# Nanobody replacements against a bAvd-like domain-containing protein

The target is a bAvd-like domain-containing protein from Gammaproteobacteria.

Target sequence: MSSKAERHFDARQSLAIIDRYDEAAGYIYQRVQQSPKRHGRYRDKLLDAVLAVPGLLYAAAKSGQVSRLYVADAALAELRWLLRFAAHKDRRIISHHQQTHAEVLLAEVGKMLGEWIKKKTAR

Starting nanobody, numbered sequentially along the chain: QVQLQESGGGLVQPGGSLRLSCAASGTTVSTSVMGWYRQAPGKERELVASILNTGITLYAESVEGRFTISRDNVKNTLYLQMNSLKPEDTAMYYCRDFSSNSWGQGTQVTVSS

All structures and binding effects here are computed, and none has been checked by experiment.

## CDR1 and CDR2 near target Lys111

The first mutant changes nanobody asparagine 53 to serine, and predicted binding is far weaker. Asn53, in CDR2, rests against target Lys111, whereas the mutant has no reliable docking position. Serine may be too short to keep that contact, though this hardly explains so large an effect.

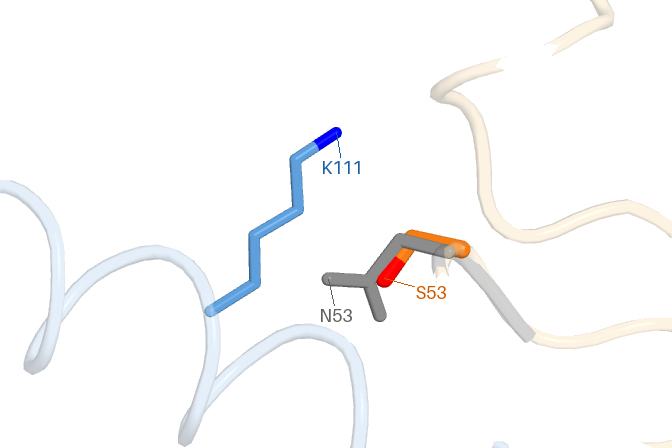
Asparagine 53 to serine near Lys111, with the old side chain gray, the new one orange and the target's residues blue. The close-ups each come from a single predicted structure, whose polar contacts are dashed; the text counts only contacts that most of the models share.

Changing valine 33 to isoleucine in CDR1 strengthens predicted binding. Val33 only grazes the target, while Ile33 packs against its Ala107, Glu108 and Lys111. The extra carbon probably fills a gap, since even charged residues offer nonpolar stems to lean on. Although nanobody Asn101 loses contact with target Arg20, this mutant becomes the baseline.

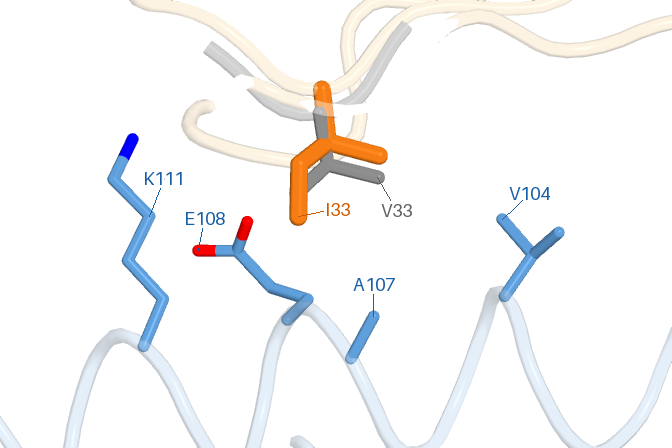
Valine 33 to isoleucine, with target Val104, Ala107, Glu108 and Lys111.

With isoleucine 33 to tyrosine, predicted binding is much weaker. The snug fit against the target helix gives way to an uncertain pose, suggesting too little room for an aromatic ring. Ile33 stays.

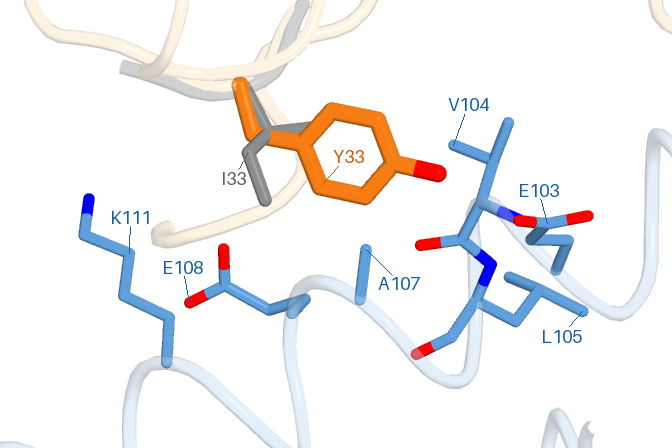
Isoleucine 33 to tyrosine, overlaid on the baseline pose near target Ala107, Glu108 and Lys111.

## CDR3 and its CDR2 neighbors

Leucine 52 to lysine, together with serine 99 to glycine, gives stronger predicted binding. In CDR2, Lys52 keeps leucine's contact with target Ala107 and adds a salt bridge to target Glu103. In CDR3, Gly99 gives up serine's hydrogen bonds to target Glu108 and Lys111 but retains the backbone bond to target Arg20. Either replacement could be responsible, and both enter the baseline.

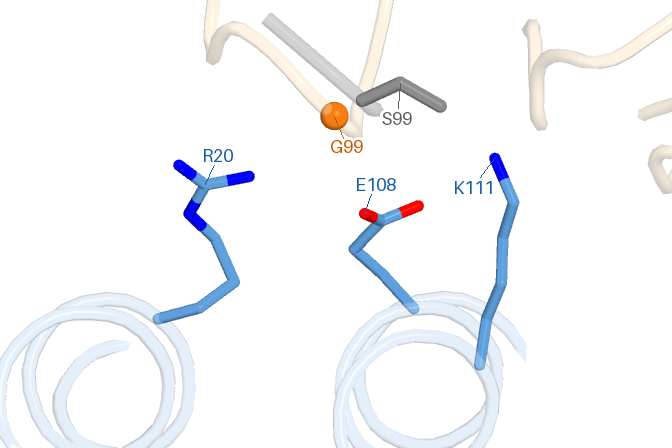
Serine 99 to glycine, with target Arg20, Glu108 and Lys111.

The next mutant pairs phenylalanine 98 to glycine with glycine 99 to phenylalanine. Predicted binding is far weaker. Phe98 normally lies on the target's Val104, Leu105 and Glu108, with its backbone bonded to Arg20. Shifting the ring along the loop leaves no dependable pose, so its exact placement probably matters.

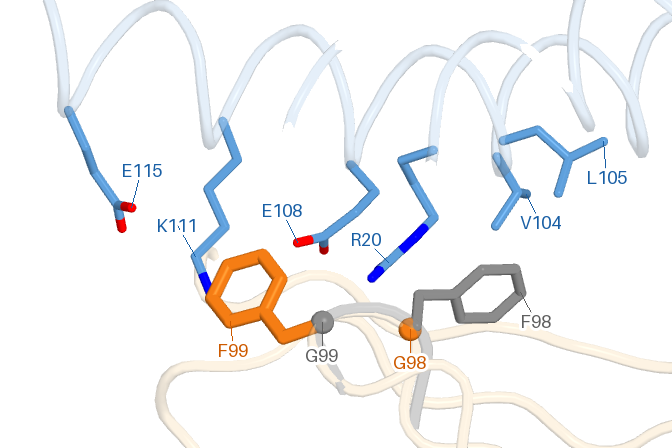
Phenylalanine 98 to glycine and glycine 99 to phenylalanine, overlaid on the baseline pose near target Arg20, Val104, Leu105 and Glu108.

Combining phenylalanine 98 to asparagine with glycine 99 to tryptophan also makes predicted binding much weaker. No convincing complex emerges. Polar asparagine may cover the target's Val104 and Leu105 poorly, or tryptophan may crowd the loop where it meets target Arg20.

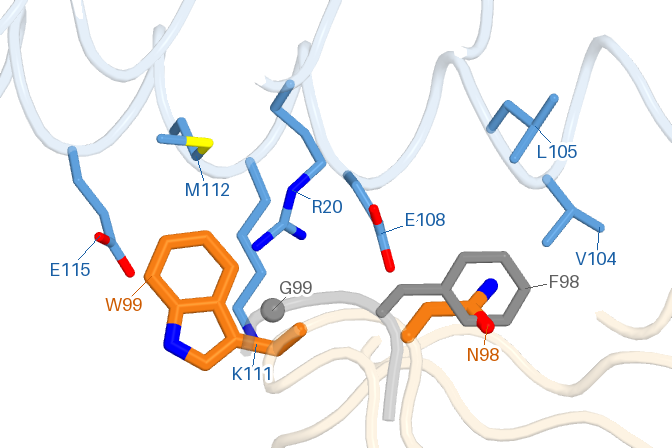
Phenylalanine 98 to asparagine and glycine 99 to tryptophan, with target Arg20, Val104, Leu105 and Glu108.

After glycine 99 to lysine and serine 100 to histidine, predicted binding is weaker. Lys99 keeps the backbone bond to target Arg20, and His100, like serine, only brushes that residue. The larger side chains add no contact, while nanobody Lys52 slips off target Ala107. The baseline is unchanged.

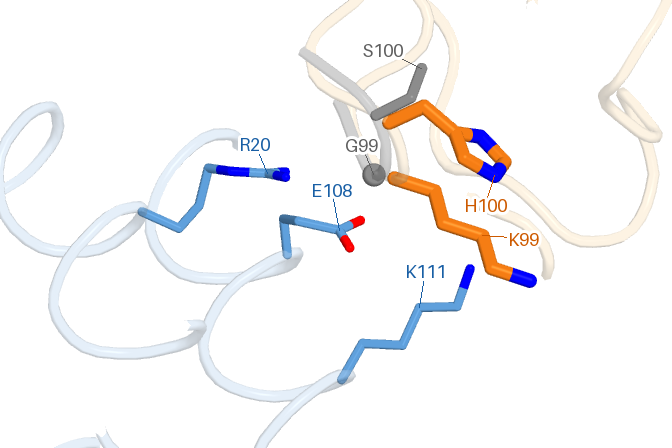
Glycine 99 to lysine and serine 100 to histidine, with target Arg20, Glu108 and Lys111.

Tyrosine 59 to methionine, made alongside phenylalanine 98 to tryptophan, weakens predicted binding greatly. The model cannot place this mutant with confidence. Tyr59, in CDR2, hardly meets the target's His96 and Thr100, so the likelier cause is an oversized ring at the closely packed position 98, although the pair cannot establish that.

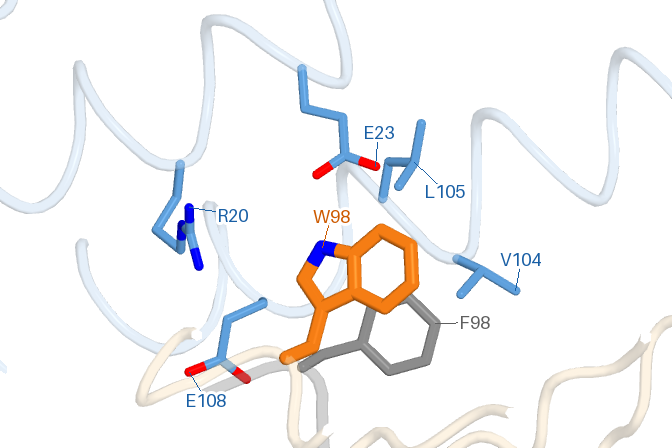
Phenylalanine 98 to tryptophan, with target Arg20, Val104, Leu105 and Glu108.

For tyrosine 59 to histidine plus phenylalanine 98 to tyrosine, predicted binding is weaker. Tyr98 still covers the target's Val104, Leu105 and Glu108, but the backbone bond to its Arg20 disappears. His59 makes no lasting contact, and nanobody Lys52 comes near the like-charged target Arg80. The added hydroxyl may nudge the loop out of position.

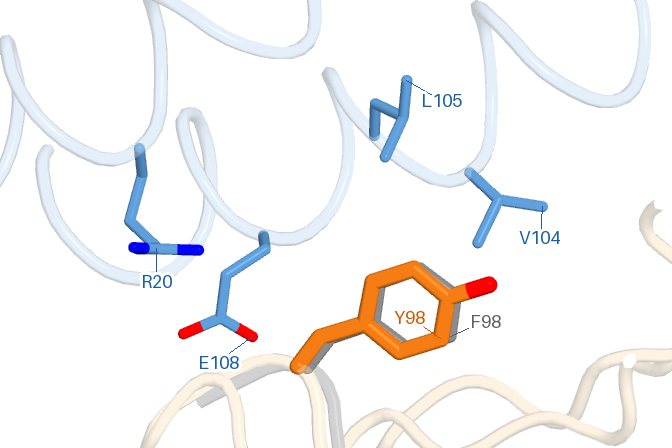
Phenylalanine 98 to tyrosine, with target Arg20, Val104, Leu105 and Glu108.

Phenylalanine 98 to lysine, on its own, leaves predicted binding far weaker. The pose becomes uncertain, and this time position 98 alone is responsible. A flexible, charged chain presumably cannot substitute for a flat ring on the target's nonpolar Val104 and Leu105.

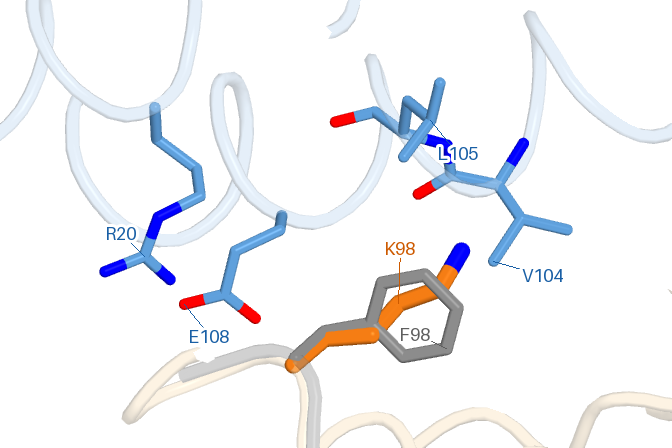
Phenylalanine 98 to lysine, overlaid on the baseline pose near target Arg20, Val104, Leu105 and Glu108.

## CDR2 along the target helix

Changing tyrosine 59 to phenylalanine leaves predicted binding about the same. Phe59 still skims target Thr100, and nanobody Asn101 regains contact with target Arg20. The hydroxyl seems dispensable at this peripheral position, but the baseline keeps Tyr59.

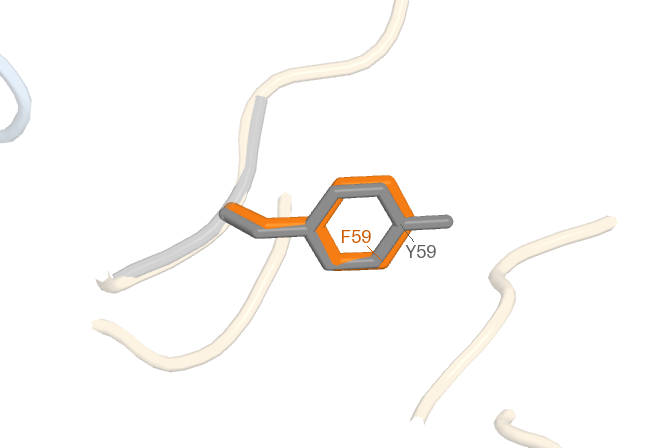
Tyrosine 59 to phenylalanine, with no target residue close enough to be drawn.

With lysine 52 to leucine and asparagine 53 to aspartate, predicted binding is stronger. Leu52 forfeits the salt bridge to target Glu103 but stays on target Ala107. Asp53 lies against target Lys111 as asparagine did, and its negative charge may suit that neighbor even without a modeled salt bridge. Nanobody Asn101 picks up target Arg20 as Gly99 loses its bond there. The credit cannot be divided, and both replacements join the baseline.

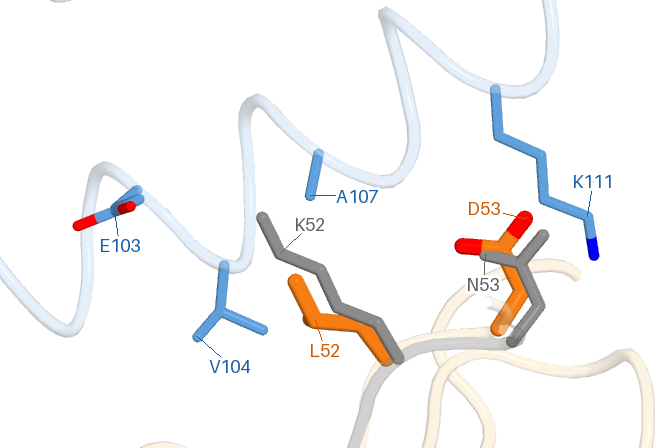
Lysine 52 to leucine and asparagine 53 to aspartate, with target Glu103, Val104, Ala107 and Lys111.

Isoleucine 33 to valine, coupled with isoleucine 56 to lysine, has little effect on predicted binding. Val33 keeps target Glu108 but loses the packing on target Ala107 and Lys111. In CDR2, where Ile56 had no steady partner, Lys56 forms a salt bridge to target Glu103, which nanobody Leu58 now also touches. Gain and loss may cancel, and neither replacement is kept.

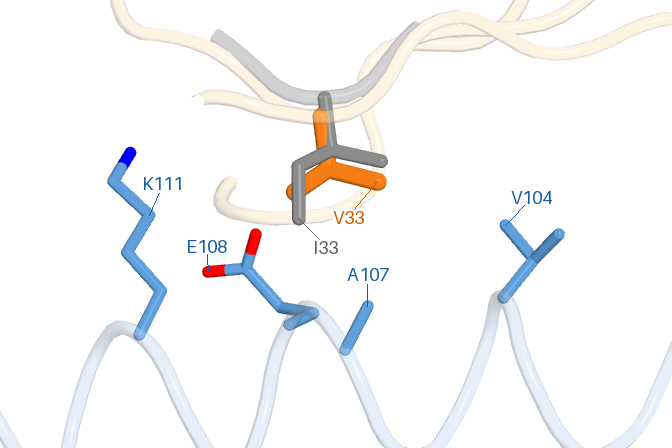
Isoleucine 33 to valine, with target Val104, Ala107, Glu108 and Lys111.

## CDR1 and the surrounding contacts

When isoleucine 33 to threonine accompanies asparagine 101 to alanine, predicted binding is much weaker. Smaller, polar Thr33 only grazes the target's Val104 and Glu108, and Ala101 in CDR3 largely lets go of target Arg20. Both losses may contribute, despite a new contact between nanobody Leu58 and target Thr100.

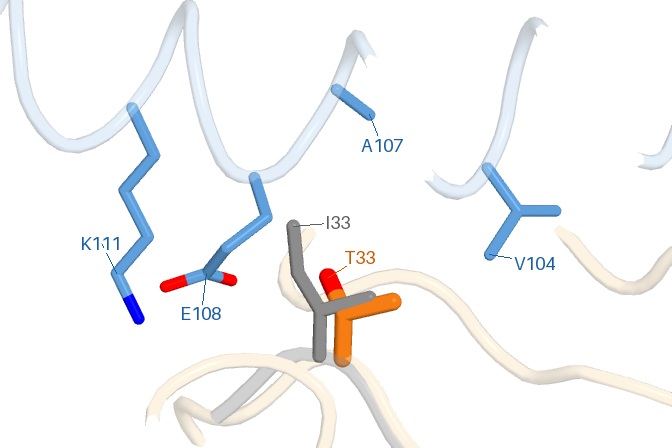
Isoleucine 33 to threonine, with target Val104, Ala107, Glu108 and Lys111.

Isoleucine 33 to glutamine weakens predicted binding. Gln33 trades packing for hydrogen bonds to the target backbone at Val104 and Glu108, and nanobody Phe98 loses target Leu105. Gains elsewhere include a salt bridge from nanobody Asp53 to target Lys111 and the restored bond from nanobody Gly99 to target Arg20. Close nonpolar fit appears to be worth more here than these polar links.

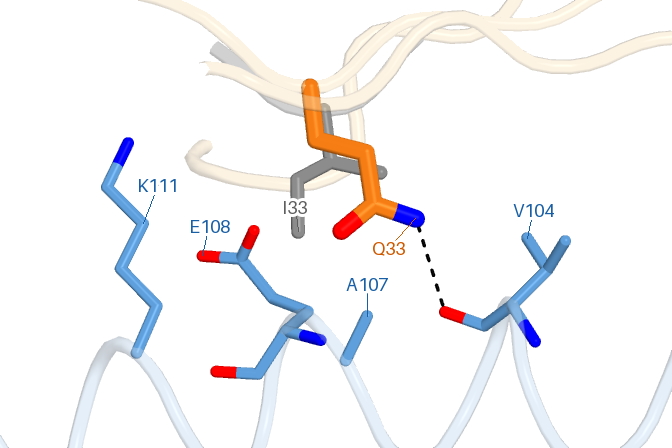
Isoleucine 33 to glutamine, with target Val104, Ala107, Glu108 and Lys111.

Serine 50 to asparagine in CDR2, with arginine 96 to lysine in CDR3, yields far weaker predicted binding. Asn50 still meets target Val104, but Lys96 fails to keep arginine's salt bridge to target Glu23. Nanobody framework residue Leu47 also leaves target His101 and gains target Thr100. Arginine's reach may help hold the orientation, although Asn50 could share the blame.

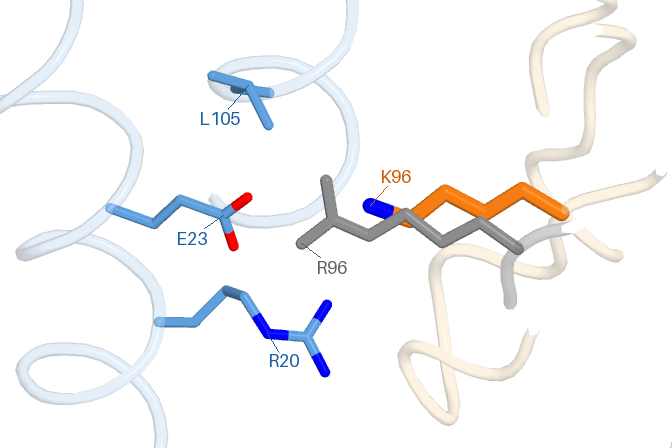
Arginine 96 to lysine, with target Arg20, Glu23 and Leu105.

The mutant carrying threonine 31 to tryptophan and leucine 52 to glycine has much weaker predicted binding. In the baseline, the backbone of Thr31 in CDR1 bonds to target Lys111, and Leu52 covers target Ala107. The mutant finds no reliable pose, perhaps because tryptophan displaces CDR1, glycine leaves a hole, or both.

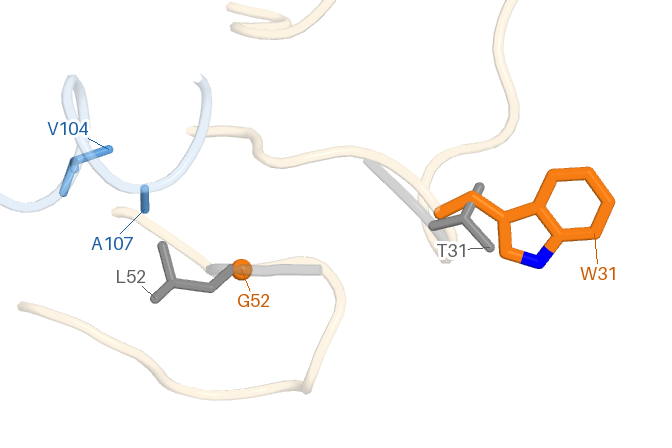
Threonine 31 to tryptophan and leucine 52 to glycine, overlaid on the baseline pose near target Val104 and Ala107.

Serine 32 to asparagine leaves predicted binding essentially unchanged. Both side chains sit at the fringe of target Lys111. Nanobody Gly99 recovers its bond to target Arg20, while nanobody Ile33 loses its packing on that lysine. The baseline retains Ser32.

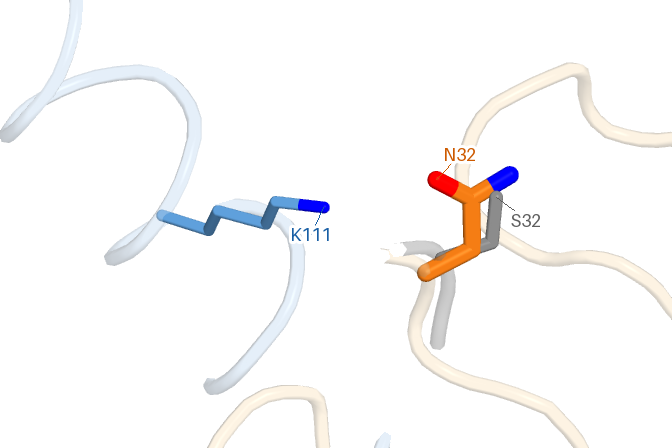
Serine 32 to asparagine, beside target Lys111.

With isoleucine 33 to arginine, predicted binding is far weaker. As with tyrosine, a well-seated contact gives way to an unresolved pose. Arginine could in principle pair with target Glu108, but it is probably too bulky and would bring positive charge near target Lys111.

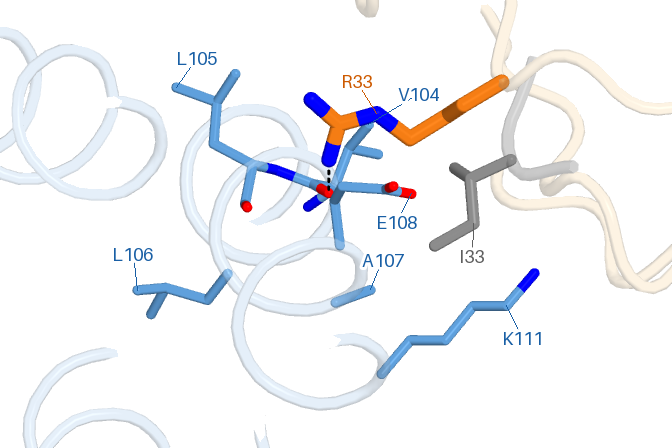
Isoleucine 33 to arginine, with target Val104, Ala107, Glu108 and Lys111.

## The whole interface

The best design is the baseline reached with lysine 52 to leucine and asparagine 53 to aspartate. Its net replacements are valine 33 to isoleucine, asparagine 53 to aspartate and serine 99 to glycine. Predicted binding is far stronger than at the start, and the interface is modeled with confidence.

Final nanobody: QVQLQESGGGLVQPGGSLRLSCAASGTTVSTSIMGWYRQAPGKERELVASILDTGITLYAESVEGRFTISRDNVKNTLYLQMNSLKPEDTAMYYCRDFGSNSWGQGTQVTVSS

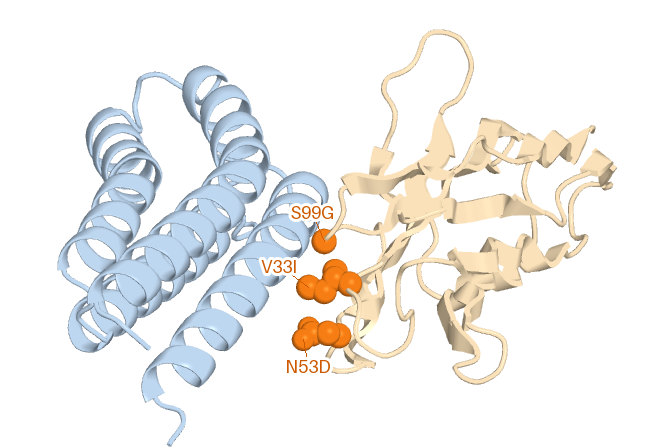
The whole final complex, with the target pale blue, the nanobody pale orange and side chains that differ from the start as orange spheres.

The predictions favor close nonpolar packing along the target helix from Val104 to Lys111. The nanobody does best with phenylalanine at 98, over target Val104 and Leu105, and isoleucine at 33, against target Ala107, Glu108 and Lys111. Beside them, position 52 accepts leucine or lysine on target Ala107, and position 53 suits aspartate or asparagine against target Lys111.

Around this core, the models favor keeping nanobody Arg96 paired with target Glu23, Asn101 against target Arg20, and a small residue at 99. The framework also contributes, with Tyr37 and Leu47 on target His101 and Glu44 paired with target Arg31. The predictions disfavor bulky or polar residues at nanobody position 33, departures from phenylalanine at 98 and serine at 53, and they give little reason to trade good packing for extra hydrogen bonds.